The target is a CRP-like cAMP-binding protein from Alphaproteobacteria.

Target sequence: MIDGSNLLEALRPDDRALIAPNLTACDYKAGQVLQEPGDRVEHCFFPRHGAVGSFTVPLDCGVSVETVMIGREGALGGIVSHGDAPAYARASVMHEGTFLRISLPDLERAKEQSISIRYLFSRYADCLMAQVFQSIACNAIHTIEQRAAKWLCAAVERTGRNSITMTQEQLASMMGIGRSYASRVIQRLKRDGLLETRRGGLEVLDAERLGGRACTCNQHVRQHFQTVLAGVYPQT

Starting minibinder sequence: SKYITEEQFLDIMKLGDDSEAKDWDELDEIVDRALKERIELAKENGDEELLEVAEELLNGEDPEEIYRKYVIER

The two are predicted to dock like this:
Amino acid sequence: MIDGSNLLEALRPDDRALIAPNLTACDYKAGQVLQEPGDRVEHCFFPRHGAVGSFTVPLDCGVSVETVMIGREGALGGIVSHGDAPAYARASVMHEGTFLRISLPDLERAKEQSISIRYLFSRYADCLMAQVFQSIACNAIHTIEQRAAKWLCAAVERTGRNSITMTQEQLASMMGIGRSYASRVIQRLKRDGLLETRRGGLEVLDAERLGGRACTCNQHVRQHFQTVLAGVYPQT
Amino acid sequence: SKYITEEQFLDIMKLGDDSEAKDWDELDEIVDRALKERIELAKENGDEELLEVAEELLNGEDPEEIYRKYVIER
């Protein structure tokens, strides 16, 4: 049941026995909303290999901004929540696939029975915070093209595929720019032979060279995961 | 003058934002067509700086470099 979630696979065997019976495998499509801001957090979702969720924050001006991409290395929702705090961000599915869902009461029960479960999830929360800190710094300093390349590389890492289901609106949202601006950025990468457009998405033609156009932010996050949760960050 | 305003730059960068394009290639074609129309209008009006900006965008030059080269803050 837990196969395909790097985070859950990091659990000790006895801890897996506390969680696995309470997991439900849910197949979700791209665009499906898992929680809205202000919602009572009732579930935690662990993406399996290939599935990707994201957090967006709606702003008062009417724009919603993509902030964090979560794949098999992590979880969406209540990983450290006790259920009393409302959801802050919208969680939605970016790349379709299977998500392993557990209710917060069942997750809390497992955490009450095992300190090593709490320890693992607390270490993941530290890695997630590092990812958020890095993204804040990146957005303040790095160029639009560097950030676009970074987000595309992150999608390849989390899906394990070079075929990426990402719309112009999704990429524009991640960078805080308009769709037409995102189109111009993508055209430059296409001209240089780094990617192609496909119906419904993009094809990364050379992930290593595309990585050379990105800032180094993902490398710093990967290194932190390796220190704190060895083997959990997605491998290509 | 050899400069355009930030408002003029942002207006050009929004060409195609309101389209009903459903994929990357369709959006690219709409933006390219809109840029070609702006090039012709700039020629008719004698607006050399807008012409250069629109031509560089159509040719795939980096929008951030175009901003640095052509834009005066208000």
């Amino acid at each position: 049941m837990i196969d395909g979630s790097n985070l859950l696979e990091a659990l000790r065997p006895d801890d897996r026995a506390l969680i696995a019976p309470n997991l439900t495998a849910c197949d979700y499509k791209a665009g499906q909303v898992l929680q809205e801001p202000g919602d009572r957090v009732e579930h935690c979702f662990f993406p399996r290999h290939g599935a990707v969720g994201s957090f967006t924050v709606p702003l008062d001006c009417g724009v919603s901004v993509e902030t964090v991409m979560i794949g098999r290395e992590g979880a969406l929702g209540g990983i450290v929540s006790h259920g009393d705090a409302p959801a802050y961000a919208r969680a939605s599915v970016m790349h379709e696939g299977t998500f392993l869902r557990i209710s917060l009461p069942d997750l809390e029960r497992a955490k009450e029975q095992s300190i090593s479960i709490r320890y693992l999830f607390s270490r993941y929360a530290d890695c997630l915070m590092a990812q958020v800190f890095q993204s804040i710094a990146c957005n303040a300093i790095h160029t639009i093209e560097q950030r676009a390349a970074k987000w595309l590389c992150a999608a390849v890492e989390r899906t394990g595929r070079n075929s990426i289901t990402m719309t112009q609106e999704q990429l524009a949202s991640m960078m805080g720019i308009g769709r037409s601006y995102a189109s111009r950025v993508i055209q430059r990468l296409k001209r240089d032979g780094l990617l192609e457009t496909r119906r419904g998405g993009l094809e990364v033609l050379d992930a290593e060279r595309l990585g050379g156009r990105a800032c180094t932010c993902n490398q710093h996050v990967r290194q932190h995961f390796q220190t704190v949760l060895a083997g959990v960050y997605p491998q290509t | 003058s050899k400069y355009i305003t930030e408002e003029q730059f942002l207006d050009i960068m929004k060409l195609g934002d309101d389209s009903e394009a459903k994929d990357w290639d369709e959006l690219d074609e709409i933006v390219d067509r809109a840029l070609k129309e702006r090039i012709e209008l700039a020629k008719e009006n004698g607006d050399e700086e807008l012409l250069e900006v629109a031509e560089e965008l159509l040719n795939g030059e980096d929008p951030e470099e175009i901003y640095r080269k052509y834009v005066i803050e208000r």

Nothing here is measured in a lab: every structure and every mutation's effect is a computed prediction.

The first step makes the binder mutation E64D. This variant will presumably bind on par with the template, meaning the best design so far, which stays unchanged. The shorter side chain stops packing against target I144 but keeps its hydrogen bond to that backbone and its contact with target T143, so the extra reach seems dispensable.

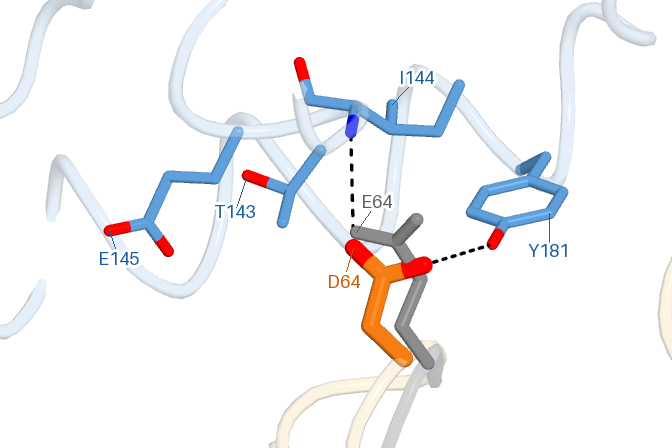
E64D beside target T143, I144 and E145, with the old side chain gray, the new one orange and target residues blue. In every panel, a dashed line is a polar contact in that particular model; the text goes by what most predictions agree on, which may be fewer bonds.

With M13V, D25S and L27S in place, the binder is predicted to fall far short of the template. In the template, M13 rests on target Y181, D25 bonds to target K190 and T197, and L27 lies against target Q168, R179 and S183. Shrinking all three probably strips away support, but the variant cannot be placed reliably and is dropped.

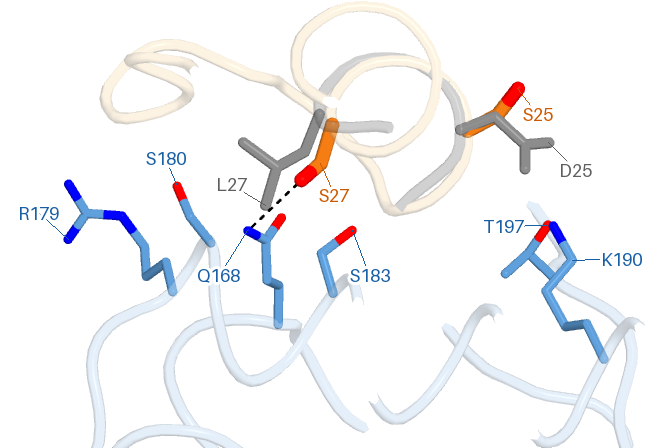
L27S and D25S with target Q168, R179, S183, K190 and T197.

Upon K14R and D28N, the complex is expected to form more readily, and this becomes the template. Binder residue 14 only grazes target S180 either way. N28 gives up the aspartate's hydrogen bonds to target S183 and Q187, still packs against Q187, and trades a salt bridge with target R184 for a hydrogen bond. These contacts do not explain the gain.

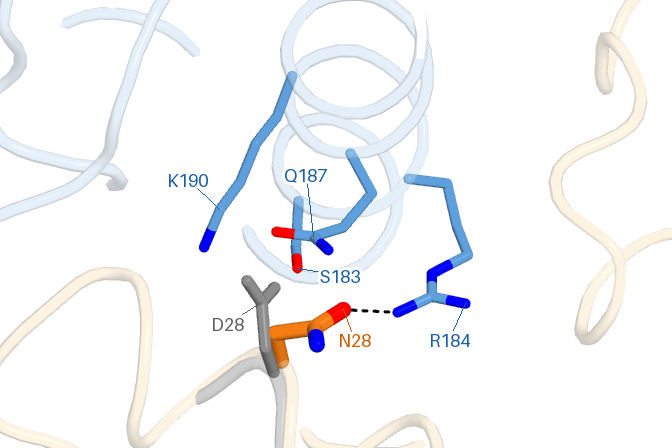
D28N with target S183, R184 and Q187.

As for E20L with D23E, predicted binding is far looser, and the template stands. Binder E20 has no lasting target contact and D23 only brushes target Q168 and G200, yet the variant has no dependable binding position. The contacts offer no reason; the loop's own shape may matter.

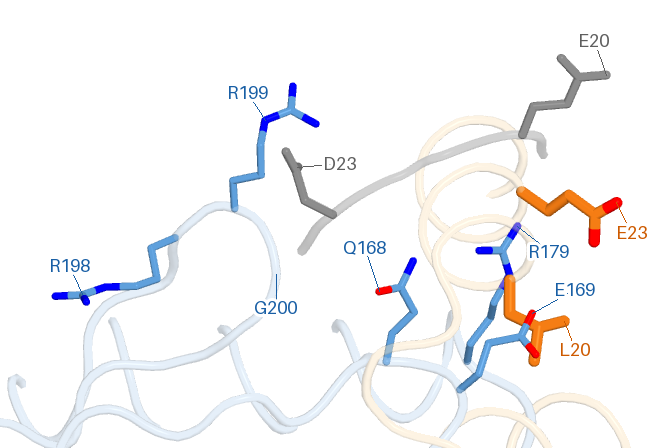
D23E and E20L overlaid on the earlier pose, near target Q168, R179 and G200.

After F9P, L15K and E64P, the binder is expected to hold on far more loosely, in no trustworthy orientation, and the set is discarded. Template F9 sits at the edge of target Y181, the L15 backbone bonds to target S180, and E64 bonds to the target's I144 backbone. Both prolines fall in helices, which they may distort, while the lysine adds positive charge near an arginine-rich surface.

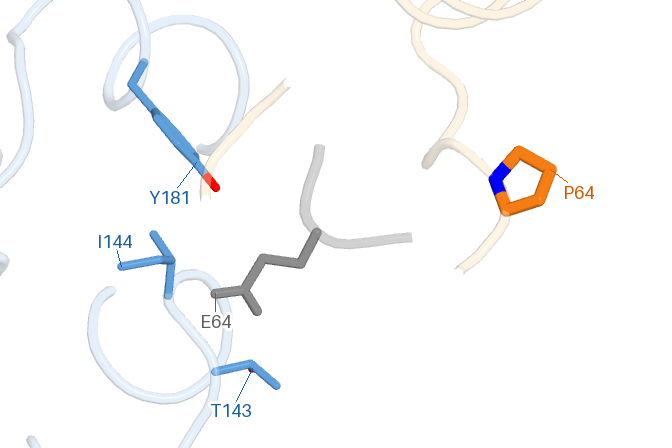
E64P overlaid on the earlier pose, near target T143, I144 and Y181.

The A21W and D32Y variant will presumably bind far more weakly, and is not kept. Binder W21 packs against target Q168 and R179 but lacks the alanine's backbone hydrogen bond to R179. Y32 loses the aspartate's salt bridge to target R184 and finds no steady replacement. Aromatic bulk appears a poor trade for these polar links.

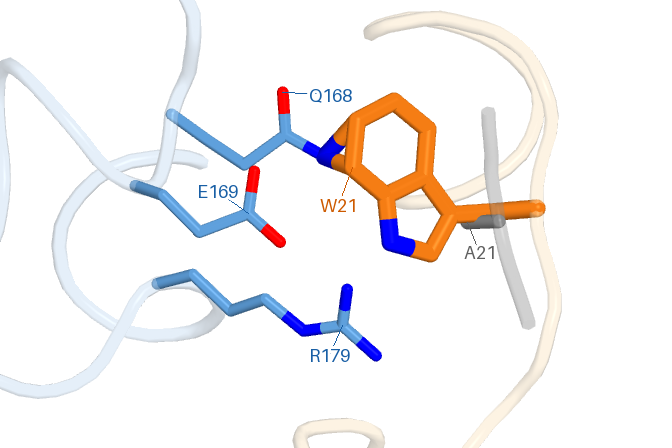
A21W with target Q168, E169 and R179.

With D25A and E61F in place, the modelled binder underperforms the template and is set aside. A25 cannot make the aspartate's salt bridge to target K190 or hydrogen bond to target T197. F61 settles against target R191, but neighboring binder G60 loses its backbone bonds to target R188 and R191. The new packing apparently fails to cover the losses.

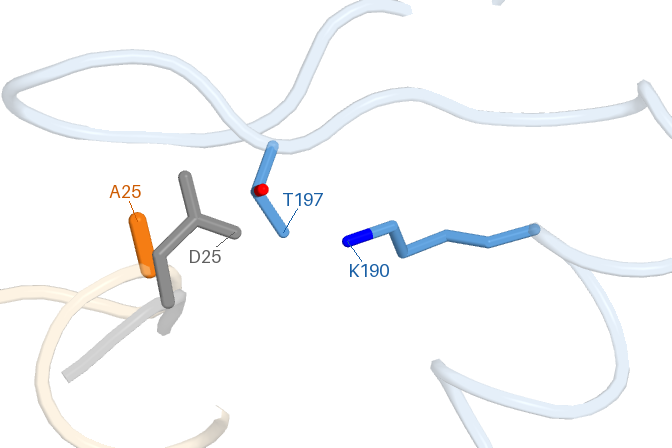
D25A with target K190 and T197.

Upon E20F, E61K and E64R, the complex is predicted to form less readily, so the template stays. Binder F20 finds no steady partner, K61 only skims target R188, and R64 loses the glutamate's hold on target T143 and I144. Backbone bonds from binder L57 to target R184 and from binder G60 to target R191 also go. Removing three acids and adding two bases plausibly suits this positive surface poorly.

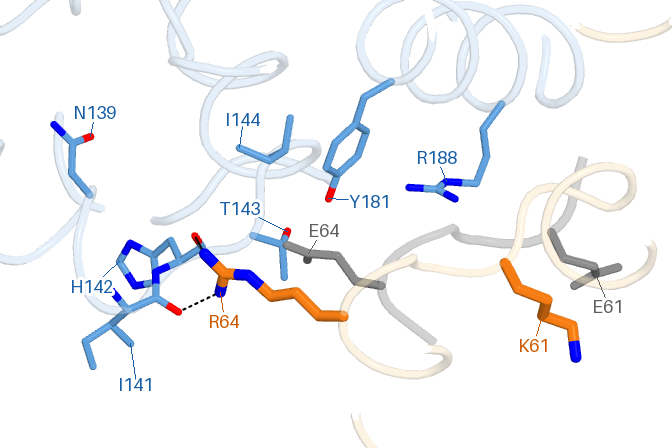
E64R and E61K with target H142, T143, I144 and R188.

As for E64D, now on the template carrying R14 and N28, predicted binding is again about the same, and the mutation is not adopted. The aspartate keeps the contact with target T143 and the bond to the I144 backbone, giving up only the packing against I144.

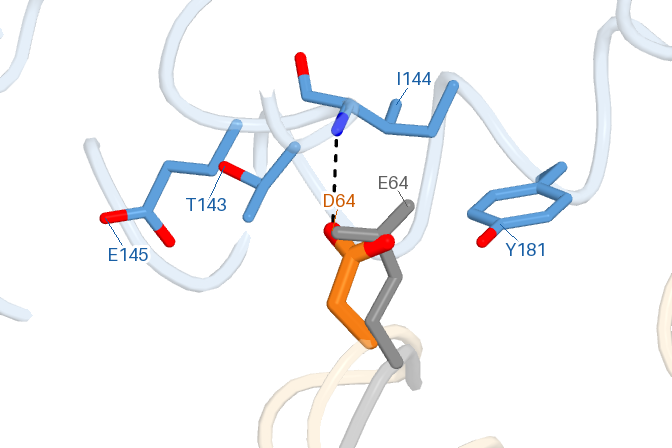
E64D with target T143, I144, E145 and Y181.

After G60A, the binder is expected to hold the target more tightly, and this becomes the template. The glycine's backbone bonds to target R188 and R191 give way to alanine packing against target Q187 and R188, while binder E61 gains salt bridges to both arginines. The methyl group may settle the loop so that the neighboring acid faces them.

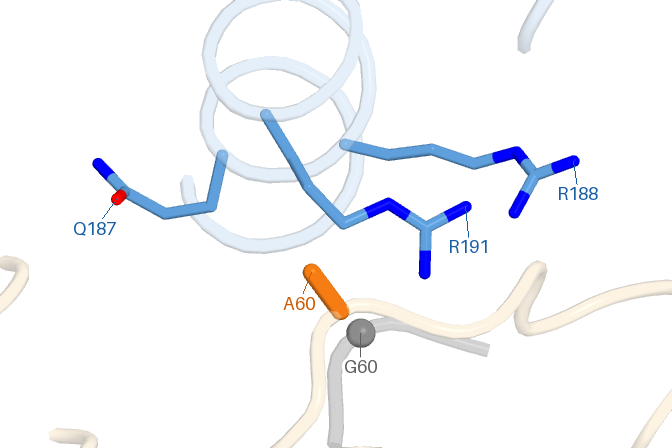
G60A with target Q187, R188 and R191.

The L15F, L57R and A60M variant will presumably bind far more weakly, and is dropped. Template L15 and L57 make backbone bonds to target S180 and R184 respectively, and A60 fits against target Q187 and R188. Larger side chains may crowd these sites, and R57 may repel the target's arginines, but the modelled complex is too uncertain to tell.

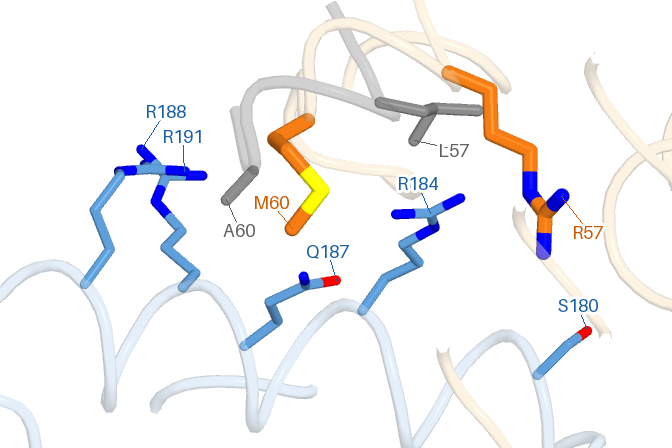
A60M and L57R with target R184, Q187, R188 and R191.

With L27F, D62S and E64D in place, the binder is predicted to outperform the template and replaces it. F27 keeps the leucine's partners and adds target S180. S62 turns a like-charge encounter with target E145 into a hydrogen bond. D64 now bonds to target T143 and the E145 backbone, though its own charge sits near E145. Binder F9 gains packing on target Y181, and P63 on target R184 and V185, while binder W24 loses some. Since E64D alone is neutral, the other two mutations or the combination probably account for the gain.

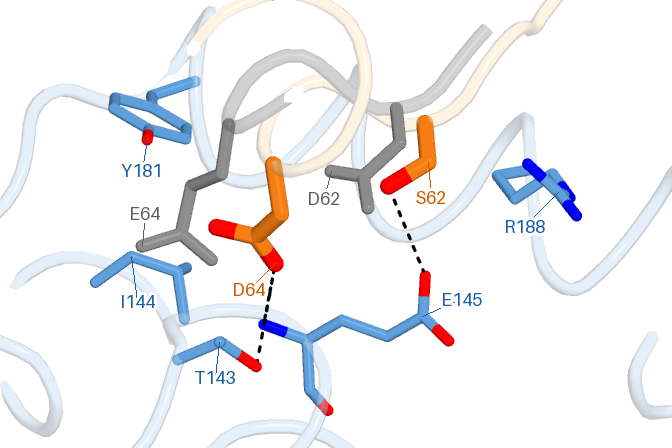
E64D and D62S with target T143, E145 and R188.

Upon D25P, A60Q and E61Q, the complex is expected to form far less readily, with no credible arrangement, and the template stands. The mutations remove the acids that pair with target K190 and R191, enlarge the alanine beside target Q187, and put proline in a helix. Any of these could contribute.

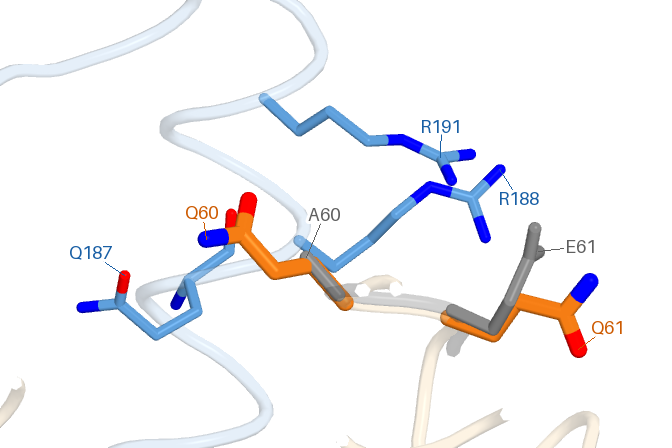
A60Q and E61Q overlaid on the earlier pose, near target Q187, R188 and R191.

As for D25P with S62A, computed binding is far looser, the placement is again unreliable, and neither is kept. Proline cannot reproduce the bonds from binder D25 to target K190 and T197, and alanine lacks the hydroxyl that S62 offers target E145. Every variant replacing D25 fares worse, though none changes it alone.

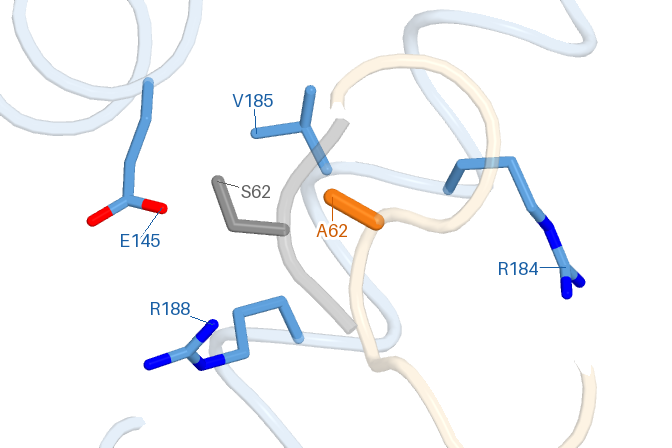
S62A overlaid on the earlier pose, near target E145 and R188.

After K36E, the binder is predicted to hold on about as tightly as the template, which is retained. Neither side chain makes steady contact with the target, which probably explains why the charge reversal is tolerated. Contacts elsewhere reshuffle: binder M13 gains a backbone bond to target S180 as L15 loses one.

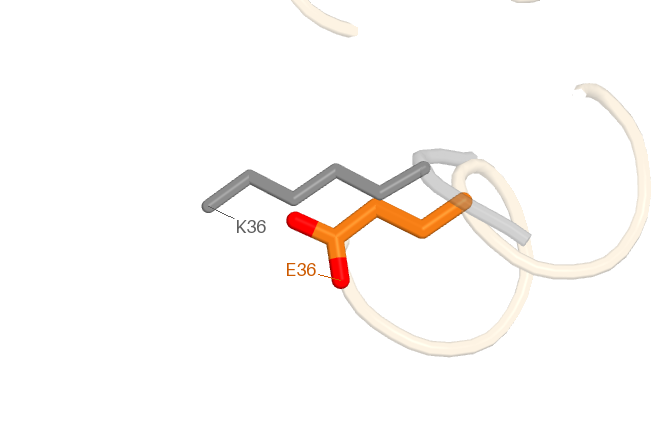
K36E, with no target residue close enough to draw.

The V31E and N59Q variant will presumably bind far more weakly, has no convincing binding position, and is discarded. Template V31 only lightly touches target S180 and R184, and N59 bonds to target R191 through its backbone. These contacts leave the size of the drop unexplained, but an added acid near arginines is evidently no guarantee.

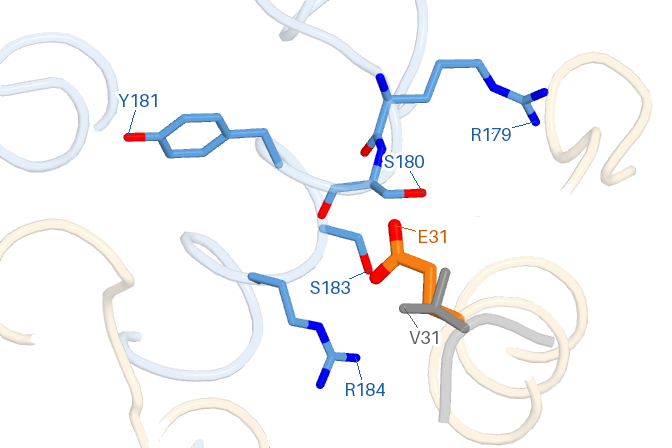
V31E overlaid on the earlier pose, near target S180, S183 and R184.

With D17L and V31Q in place, the modelled binder falls far below the template and is not kept. L17 retains a backbone bond to target R179 and packs against it, but loses the aspartate's hydrogen bonds to target S180 and the R179 and S180 backbone. Q31 adds bonds to target S180 and S183, while binder M13, L35 and D64 lose links to target Y181, R184 and T143 respectively. Aspartate suits the exposed backbone at the start of a target helix, so its loss is a plausible cause, although both variants with a larger polar residue at 31 also do poorly.

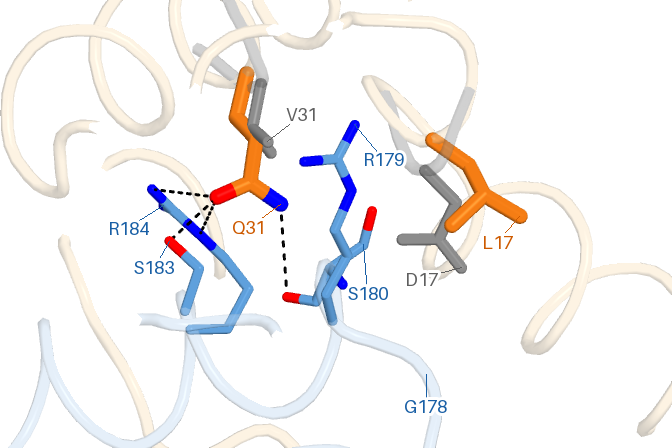
D17L and V31Q with target G178, R179, S180, S183 and R184.

The best design carries K14R, L27F, D28N, G60A, D62S and E64D. It is predicted to bind far better than the start, with a confidently modelled interface.

Final sequence: SKYITEEQFLDIMRLGDDSEAKDWDEFNEIVDRALKERIELAKENGDEELLEVAEELLNAESPDEIYRKYVIER

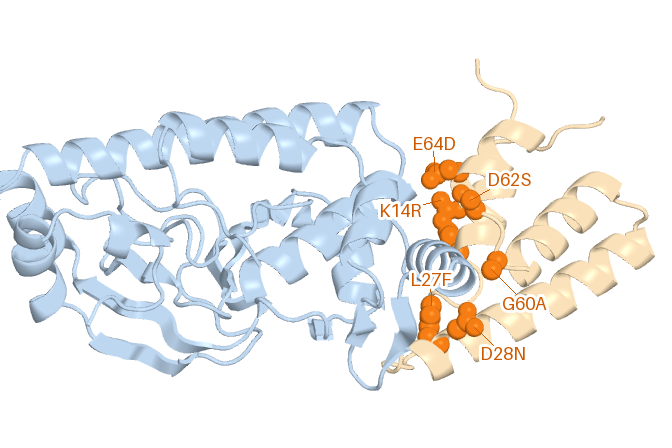
The whole final complex, with the target pale blue, the binder pale orange and side chains that differ from the start as orange spheres.

The predictions favor a binder that follows the target's arginine-rich helix from R179 to R191 with well-placed acids: D17 at target R179 and S180, D25 at K190, D32 at R184, E65 at R188 and E61 at R191. They also favor nonpolar packing, with binder F9, M13 and P63 around target Y181 and F27 against target Q168 and R179. Binder W24, never mutated, lies among target M166, I186, T197 and L202. The preferred design has a neutral amide at 28, a small alanine at 60, a serine at 62 facing target E145, and an acid at 64 near target T143.

The predictions disfavor stripping the anchoring acids, adding positive charge toward the target's arginines, putting proline into the binder's helices, going beyond alanine at 60, and placing larger polar residues at 31. These cautions come from combined mutations, so they are inferences; only G60A shows a predicted gain on its own.